The target was the [ribosomal protein bS18]-alanine N-acetyltransferase of Proteinivorax, possibly a single domain of it: MGQYTITPMEDRHISAVVDIEKAVFPNPWSRDAFEKEINENHLANYFVVLHNQKPIGFIGGWFILDECHITNVAVLPSYRRKGLAKKMIAALLELCRAKGVSSVTLEVRASNKGAQKLYKGAGFEVMGVRKAYYTDNNEDALLMWLTEL

The starting binder was an antibody Fv: VH: EVQLQESGPSLVKPSQTLSLTCSVTGDSITNNLWSWIRKFPGNKLEYMGYILFGPYNNYHPSLKSRISITRDTSKNQYYLQLNSVTTEDTATYYCARAYYDYWGQGTSVTVSS VL: DIVLTQSPATLSVTPGDSVSLSCRASQSVGKLLHWYQQKSHESPRLLIKYASTRMSGIPSRFSGSGSGTDFTLSINSVETEDFGMYFCQQSIFPPYTFGGGTKLEIK

The two are predicted to dock like this:
């Protein structure tokens, strides 16, 4: 059904995005961080997924020359298991192709098997481990790459 | 055209802090990833780390306890601070944009008593 | 850490010869492998990014190929200005690493 819309993130979305961030992540970005990311970071490309005009998930990344470094992927728990994260990843990858980006990378918690499975299904591979990357609990990050986009 | 220029002391005593500046023209340091790389005697290159917009950085694990990369967007400059240096930190230090499409000229730093 | 092994360590050639420089990675780096030239007392100069994309202003006699673990920098008809050090570098997994270099010298 066409009741979900993916659109570029704008200032009017930030309040809802901050709420999503707080609901999903243990070390959420601040409102000020999202405002600076959207308005001042020239590398940033962010999308929201809307349900009835309300943001219920988002994705973003930094386009650095021929690479995209995904910074955030989040969907409210009540909207999960509907393929929305997969759709957001697909939308970002489409923009990457249009802008000549050839590779995409991200970090994901070693304990987050759901996200790892999602990224593997999108063509990402684990290429290494960044030890004690997450400062809240000293958890390792898996470094994943999608090469040859 | 993007240009990068390193500046700082050429001689530092062991246990002191090495501080270097990279001055950038032709691009804003808010637009890209900005790196420090060093070349040891014997032609071994080592990637030290980078800084992005805001507090984002990435440091070589062996340097993480003593390295800091910071910036001043109003001066379009970014900085390397390396604490507690030893003679093993003697090298030519380069600043570089992104994945190295523009490099500075390099600055030679000797750590000696 | 991803180890990049360059061979040969030294390559002596006559101007006009065509040469190939090898870089082998200890694990796959996809196409995120870059080639640099460094002449004495100069900074490194990026020649080829992403295995095969020649940078603007680099002569067409330089080309790169490969993916995964095996990469080649080719120089067709070497000129006297081409001698110096050549380094490969991977940018897929931190810490980013460089090869030990190949010295290209005129015979």
């Amino acid at each position: 059904m066409g009741q979900y819309t993916i659109t570029p993130m704008e200032d009017r979305h930030i309040s809802a995005v901050v709420d999503i961030e707080k609901a999903v992540f243990p070390n959420p970005w601040s409102r000020d961080a999202f405002e600076k990311e959207i308005n001042e970071n020239h590398l940033a490309n962010y999308f929201v997924v809307l349900h009835n005009q309300k943001p219920i998930g988002f994705i973003g990344g930094w386009f650095i020359l021929d690479e995209c470094h995904i910074t955030n992927v989040a969907v409210l728990p009540s909207y999960r298991r509907k393929g929305l994260a997969k759709k957001m990843i697909a939308a970002l990858l489409e923009l990457c192709r249009a802008k000549g980006v050839s590779s995409v990378t991200l970090e994901v918690r070693a304990s987050n098997k759901g996200a790892q499975k999602l990224y593997k299904g999108a063509g990402f591979e684990v290429m290494g481990v960044r030890k004690a990357y997450y400062t809240d609990n000293n958890e390792d990050a898996l470094l994943m790459w999608l090469t040859e986009l | 055209e993007v240009q990068l220029q390193e500046s700082g002391p050429s001689l530092v005593k062991p246990s002191q802090t090495l501080s270097l500046t990279c001055s950038v023209t032709g691009d804003s340091i808010t637009n890209n990833l900005w790196s420090w790389i060093r070349k040891f005697p014997g032609n071994k290159l080592e990637y030290m780390g980078y800084i992005l917009f805001g507090p984002y950085n990435n440091y070589h694990p062996s340097l993480k306890s003593r390295i800091s990369i910071t910036r001043d967007t109003s001066k379009n400059q970014y900085y390397l601070q390396l604490n507690s240096v030893t003679t093993e930190d003697t090298a030519t230090y380069y600043c570089a944009r992104a994945y190295y499409d523009y490099w500075g000229q390099g600055t030679s730093v000797t750590v000696s008593s | 850490d991803i180890v990049l092994t360059q061979s040969p360590a030294t390559l002596s050639v006559t101007p006009g010869d065509s040469v190939s420089l090898s870089c082998r990675a200890s694990q796959s780096v996809g196409k995120l492998l870059h080639w640099y030239q460094q002449k004495s007392h100069e900074s490194p100069r990026l020649l080829i990014k992403y295995a095969s994309t020649r940078m603007s202003g680099i002569p067409s006699r330089f080309s790169g190929s490969g993916s995964g673990t095996d990469f080649t920098l080719s120089i067709n008809s070497v000129e006297t200005e081409d001698f110096g050090m050549y380094f490969c570098q991977q940018s897929i997994f931190p810490p980013y690493t460089f090869g030990g270099g190949t010295k290209l010298e005129i015979k």

Numbering is sequential along each chain. H: and L: mark the antibody's heavy and light chains, and target residues have no prefix. Everything said here about structure and binding comes from computation, not measurement.

The site centred on target strands carrying Trp62, Ile64, Glu67 and His69, with Leu65 and Asp66 in the turn between them. The heavy chain also reached Glu40 and Asn41, while the light chain covered Met127, Val129, Leu143 and Trp145.

## Variant 1

The changes H:Leu52Asp, L:Ser91Arg and L:Phe93Met were examined together. In CDR-H2, H:Leu52 had lain against Leu43, Trp62 and Ile64. In CDR-L3, L:Ser91 had grazed Glu67 and Trp145, and L:Phe93 had covered Gly128, Val129 and Leu143. Predicted binding was enhanced, and all three were carried forward.

L:Arg91 formed a salt bridge with Glu67, which may have outweighed thinner packing: H:Asp52 kept only Trp62, and L:Met93 skimmed its patch. No single change could be credited.

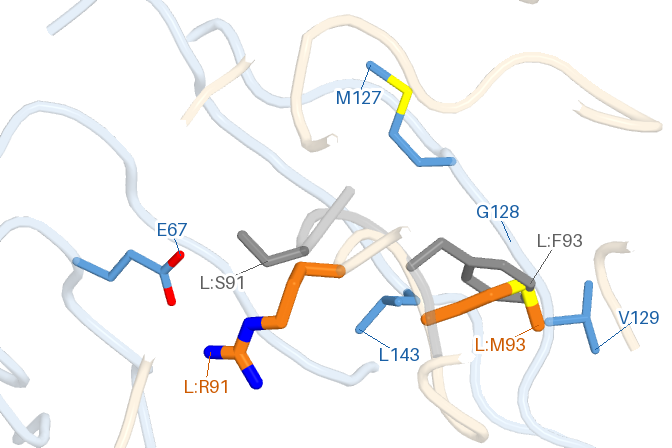
L:Phe93Met and L:Ser91Arg are shown near Glu67, Val129 and Leu143, with old side chains gray, new ones orange and target residues blue. These views use one predicted model apiece and draw its polar contacts as dashes; only those that persist from model to model count as bonds in the text.

## Variant 2

H:Tyr99, in CDR-H3, had touched Leu65 and hydrogen-bonded to Asp66, Glu67 and the target backbone. Once H:Tyr99Trp was made, the binder was predicted to grip more tightly than the best design so far, and the change was kept.

H:Trp99 gave up those hydrogen bonds but spread across Ile64, Leu65, Glu67 and His69. The broad indole probably suited this partly hydrophobic surface better than a phenol did.

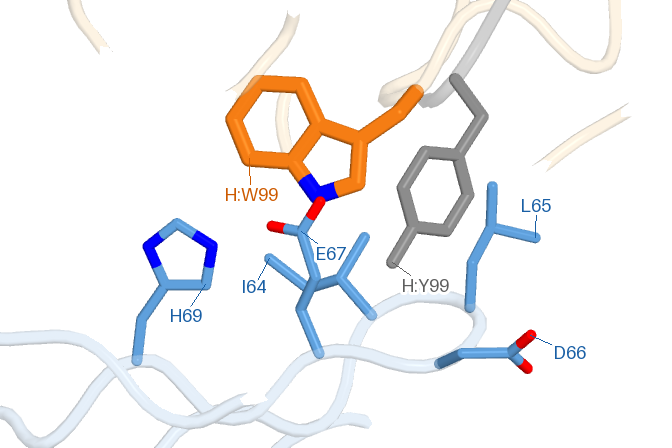
H:Tyr99Trp is shown with Ile64, Leu65, Asp66, Glu67 and His69.

## Variant 3

This variant combined H:Thr30Val, H:Tyr56Thr and L:Tyr50His. H:Thr30 had brushed Glu40 and Asn41, H:Tyr56 had rested on Tyr133, and L:Tyr50 had lain against Asp66 and Glu67, hydrogen-bonding to the latter. With the best design so far as the baseline, the set lowered predicted affinity and was dropped.

H:Val30 met His42, but H:Asn31 lost its hold there. H:Thr56 had no lasting partner, and L:His50 sat by Met127 and Trp145. Losing both tyrosines' contacts was a plausible cause.

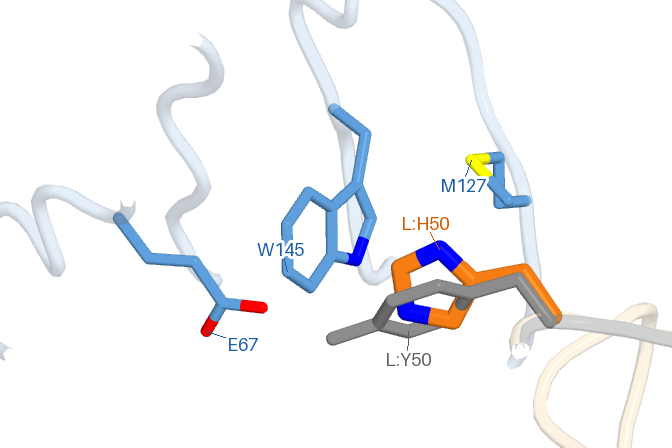
L:Tyr50His is shown with Glu67, Met127 and Trp145, the old binder overlaid on the new pose.

## Variant 4

H:Tyr56Asp alone replaced the CDR-H2 ring that rested on Tyr133. Computed affinity declined from the best design so far, so the tyrosine stayed.

H:Asp56 made no stable contact. A short carboxylate presumably offered neither the reach nor the packing surface of tyrosine.

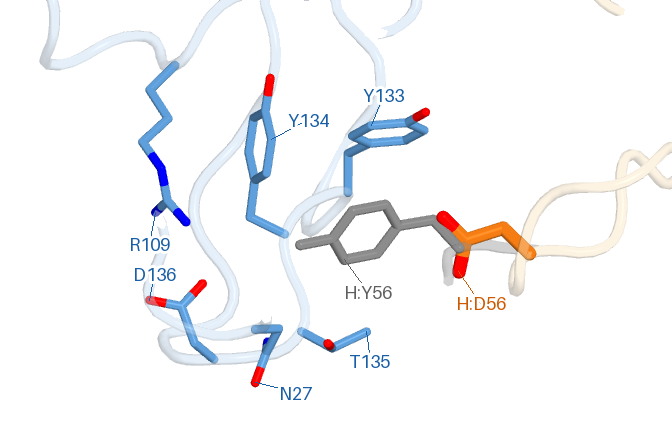
H:Tyr56Asp is shown near Arg109, Tyr133, Tyr134 and Asp136.

## Variant 5

H:Asn31Met, H:Trp99Thr and L:Tyr50His came together. H:Asn31 had hydrogen-bonded to His42, H:Trp99 had spanned Ile64, Leu65, Glu67 and His69, and L:Tyr50 had engaged Asp66 and Glu67. Against the best design so far, this variant lost on predicted affinity and was discarded.

H:Met31 touched His42 without a hydrogen bond, and H:Thr99 reached only Ile64 and Leu65. This time L:His50 hydrogen-bonded to both acidic residues, so the heavy-chain losses seemed the likelier explanation.

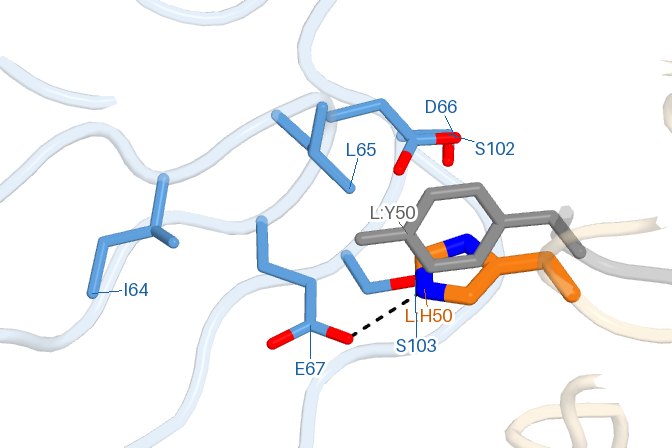
L:Tyr50His is shown with Asp66, Glu67, Ser102 and Ser103.

## Variant 6

The changes were H:Asn31Trp, H:Asp101Ala and L:Pro94Trp. H:Asn31 had bonded to His42, H:Asp101 had just reached Leu65, and L:Pro94 had leaned on Arg130. Together they were expected to weaken the complex, and none was kept.

H:Trp31 covered Glu40, Asn41 and His42 but lacked the hydrogen bond, while H:Ala101 and L:Trp94 found no consistent partner. The added bulk apparently did not repay these losses.

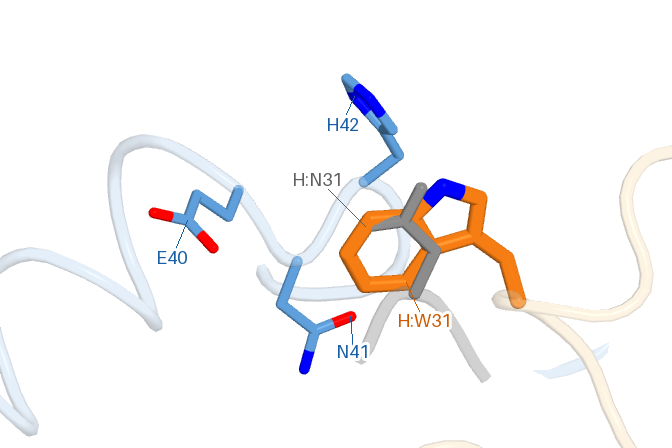
H:Asn31Trp is shown with Glu40, Asn41 and His42.

## Variant 7

Here H:Tyr50Phe, H:Gly54Lys and L:Leu32Ile were examined. H:Tyr50 had made no stable contact, H:Gly54 had grazed Trp62, and L:Leu32, in CDR-L1, had sat against Trp145. Modelled binding was diminished, and the set was rejected.

H:Phe50 remained out of contact, H:Lys54 lay on Trp62, and L:Ile32 added Thr147. These contacts did not explain the decline, although replacing glycine may have strained CDR-H2.

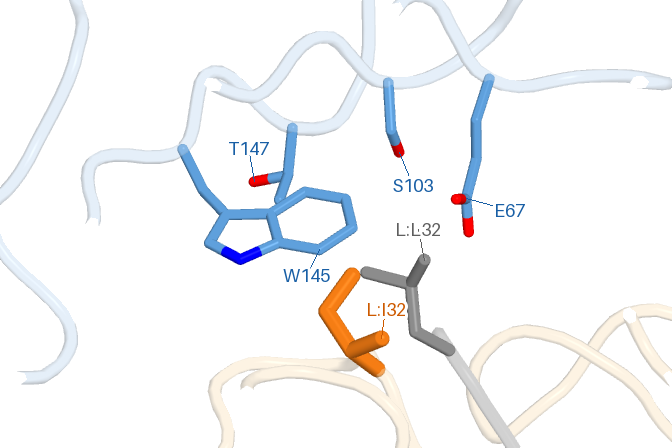
L:Leu32Ile is shown with Ser103, Trp145 and Thr147.

## Variant 8

In CDR-H2, H:Phe53 had touched Asn41 and Trp62, H:Pro55 had brushed Trp29, and H:Tyr56 had met Tyr133. Once H:Phe53Leu, H:Pro55Asp and H:Tyr56Phe were made, the predicted grip was looser than in the best design so far, which was retained.

H:Leu53 kept only Trp62, and the other two lost contact. The H:Asn31 contact with His42 and the L:Pro94 contact with Arg130 also disappeared, suggesting that the altered loop had shifted the fit.

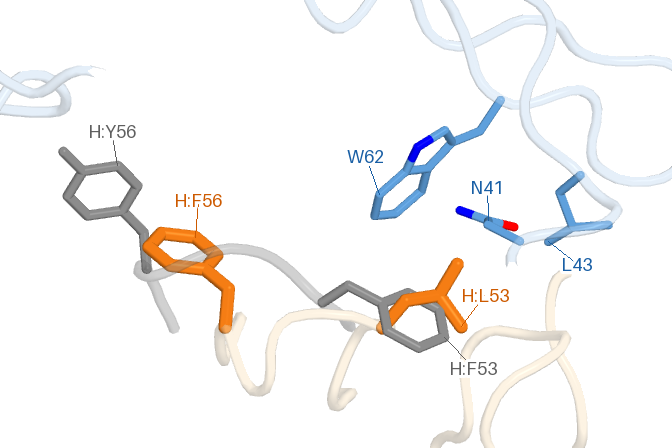
H:Phe53Leu and H:Tyr56Phe are shown with Asn41, Leu43 and Trp62, the old binder overlaid on the new pose.

## Variant 9

H:Tyr100Thr replaced a CDR-H3 residue with no persistent target contact. It kept predicted affinity near that of the best design so far and was not adopted.

H:Thr100 was equally uninvolved, so in this pose the ring probably had little to contribute.

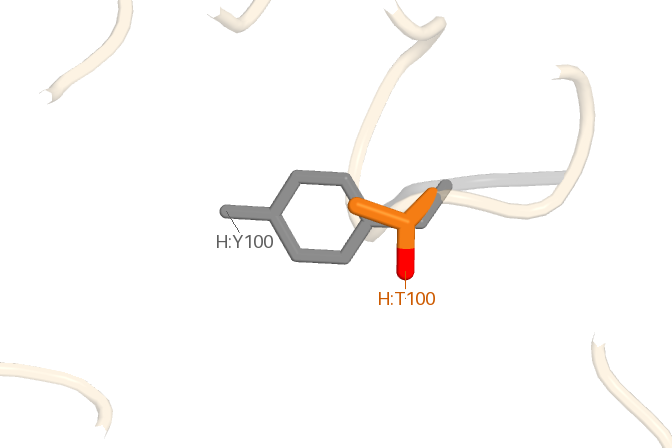
H:Tyr100Thr is shown with no target residue close enough to draw.

## Variant 10

This variant combined L:Leu32Ile, L:Arg91His and L:Pro94Asp. The old residues had respectively touched Trp145, formed a salt bridge with Glu67 and leaned on Arg130. Computed affinity improved over the best design so far, and all three changes were carried forward.

L:Ile32 reached Thr147 as well as Trp145. L:His91 lay against Glu67 and hydrogen-bonded to it, and L:Asp94 formed a salt bridge with Arg130. H:Ala98 and H:Tyr100 also met Leu65, and H:Tyr100 bonded to Asp66. A new charge pair and a closer fit of CDR-H3 may both have helped.

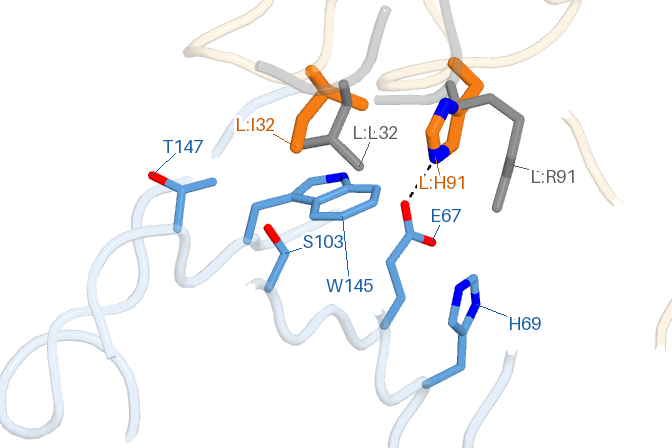
L:Leu32Ile and L:Arg91His are shown with Glu67, His69, Trp145 and Thr147.

## Variant 11

H:Tyr56Asn was joined by two reversions, L:Ile32Leu and L:His91Arg. H:Tyr56 had by now settled on Trp62, L:Ile32 had touched Trp145 and Thr147, and L:His91 had bonded to Glu67. The variant lost to the best design so far on predicted affinity and was set aside.

H:Asn56 had no lasting contact, and L:Leu32 missed Thr147. L:Arg91 restored its salt bridge, but H:Tyr100 no longer bonded to Asp66. Any of the three changes could have contributed.

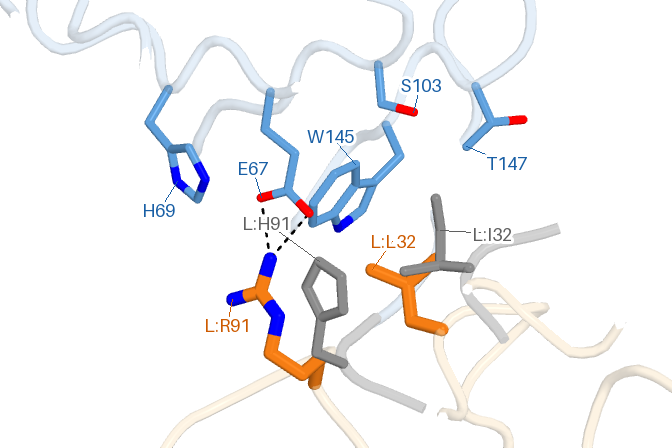
L:Ile32Leu and L:His91Arg are shown with Glu67, His69, Trp145 and Thr147.

## Variant 12

L:Ile32Leu alone altered the side chain lying on Trp145 and Thr147. It was expected to weaken the complex, so isoleucine remained.

L:Leu32 touched both residues, yet L:Ile92 lost its packing against Trp145, and H:Tyr100 left Leu65 and Asp66. Despite new contacts elsewhere, the different branching seemed to seat these neighbours less well.

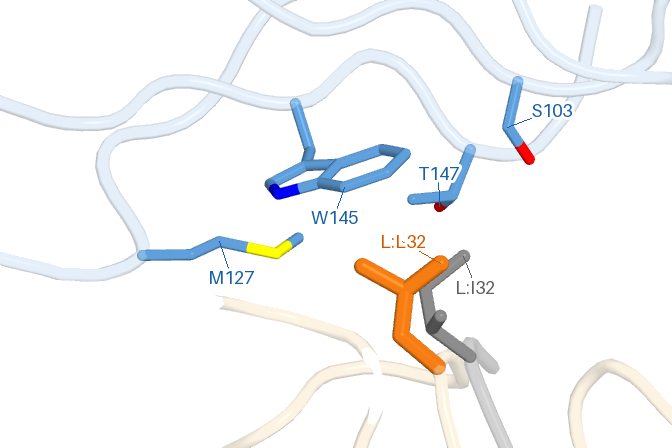
L:Ile32Leu is shown with Met127, Trp145 and Thr147.

## Variant 13

H:Thr30Asp, H:Asp52Asn and L:Tyr50Asp were examined together. H:Thr30 had grazed His42, H:Asp52 had pressed on Trp62, and L:Tyr50 had engaged Asp66 and Glu67. Predicted binding was diminished, and the changes were dropped.

H:Asp30 still grazed His42, and H:Asn52 only brushed Trp62. L:Asp50 put a negative charge beside Asp66 and Glu67, making repulsion the likeliest cause, though it was not tested alone.

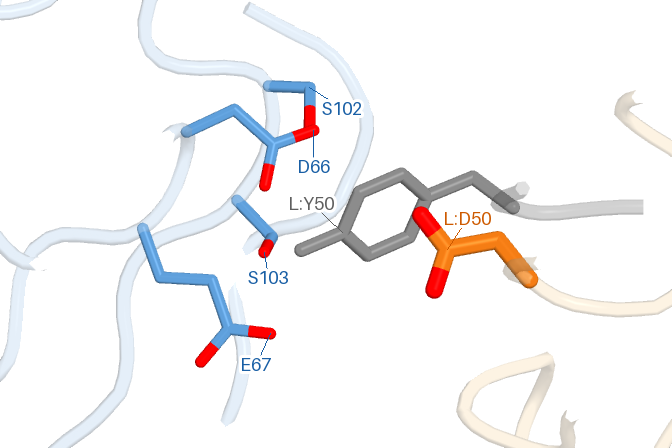
L:Tyr50Asp is shown with Asp66, Glu67, Ser102 and Ser103.

## Variant 14

L:His91 had packed against Glu67 and hydrogen-bonded to it. Once L:His91Arg was made alone, the binder was predicted to grip far more loosely than the best design so far, and histidine was kept.

L:Arg91 formed its salt bridge, and H:Trp99 gained contacts, but H:Ala98 and H:Tyr100 let go of the Leu65–Asp66 turn. Arginine had been part of the gain in variant 1, when it replaced serine, but compact histidine probably left CDR-H3 better placed. The contacts did not explain why this drop exceeded that of variant 11.

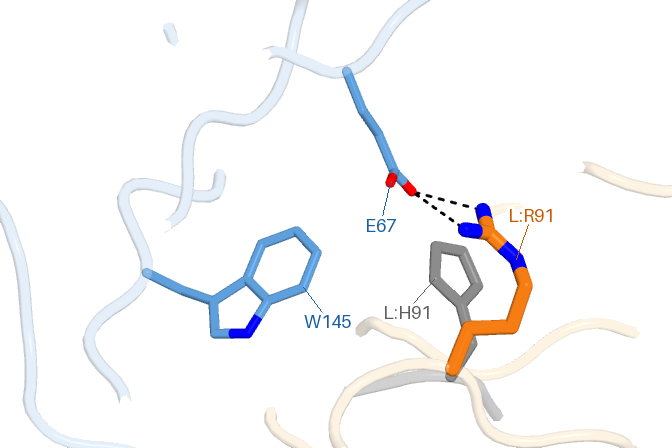
L:His91Arg is shown with Glu67 and Trp145.

## Variant 15

L:Ile32Val shortened the side chain on Trp145 and Thr147 by one carbon. Relative to the best design so far, it lowered predicted affinity sharply and was rejected.

L:Val32 retained both partners, so the contacts did not account for the loss. Since leucine also fell short, the position may have needed both the length and the branching of isoleucine.

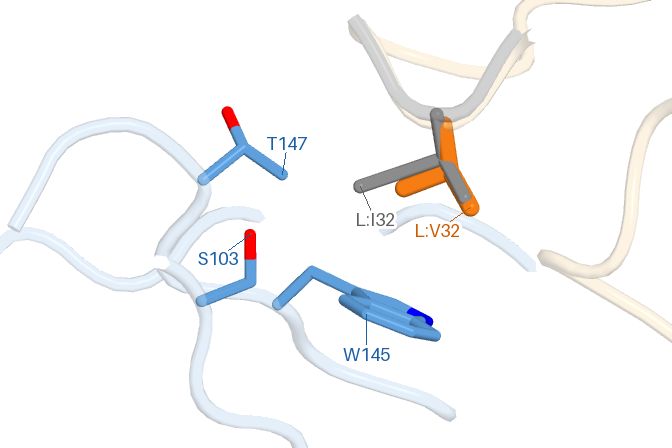
L:Ile32Val is shown with Ser103, Trp145 and Thr147.

## The final design

Variant 10 was the best overall: VH: EVQLQESGPSLVKPSQTLSLTCSVTGDSITNNLWSWIRKFPGNKLEYMGYIDFGPYNNYHPSLKSRISITRDTSKNQYYLQLNSVTTEDTATYYCARAWYDYWGQGTSVTVSS VL: DIVLTQSPATLSVTPGDSVSLSCRASQSVGKILHWYQQKSHESPRLLIKYASTRMSGIPSRFSGSGSGTDFTLSINSVETEDFGMYFCQQHIMDPYTFGGGTKLEIK

It differed from the start by H:Leu52Asp, H:Tyr99Trp, L:Leu32Ile, L:Ser91His, L:Phe93Met and L:Pro94Asp. It was predicted to bind far better than the starting antibody, with a confidently modelled interface.

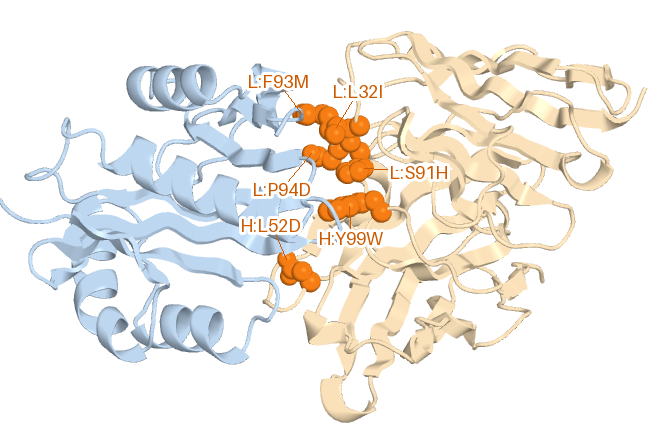
The final complex is shown with the target pale blue, the binder pale orange and side chains that differ from the start as orange spheres.

The predictions favored a broad aromatic at H:99 across Ile64, Glu67 and His69, isoleucine at L:32 against Trp145 and Thr147, and histidine at L:91 beside Glu67. They also favored tyrosine at H:56, which ended on Trp62. Single changes supported each of these choices.

With less direct support, they favored meeting the acidic Asp66 and Glu67 with hydrogen-bond donors, L:Tyr50 and H:Tyr100, and the positive L:Lys49. Aspartate at L:94 complemented Arg130, while hydrophobic L:Ile92 and L:Met93 covered Met127, Val129, Leu143 and Trp145.

The predictions argued against an acid at L:50, small polar residues at H:56 or H:99, and leucine or valine at L:32. They also disfavored arginine in place of L:His91, where overall fit appeared to matter more than a salt bridge.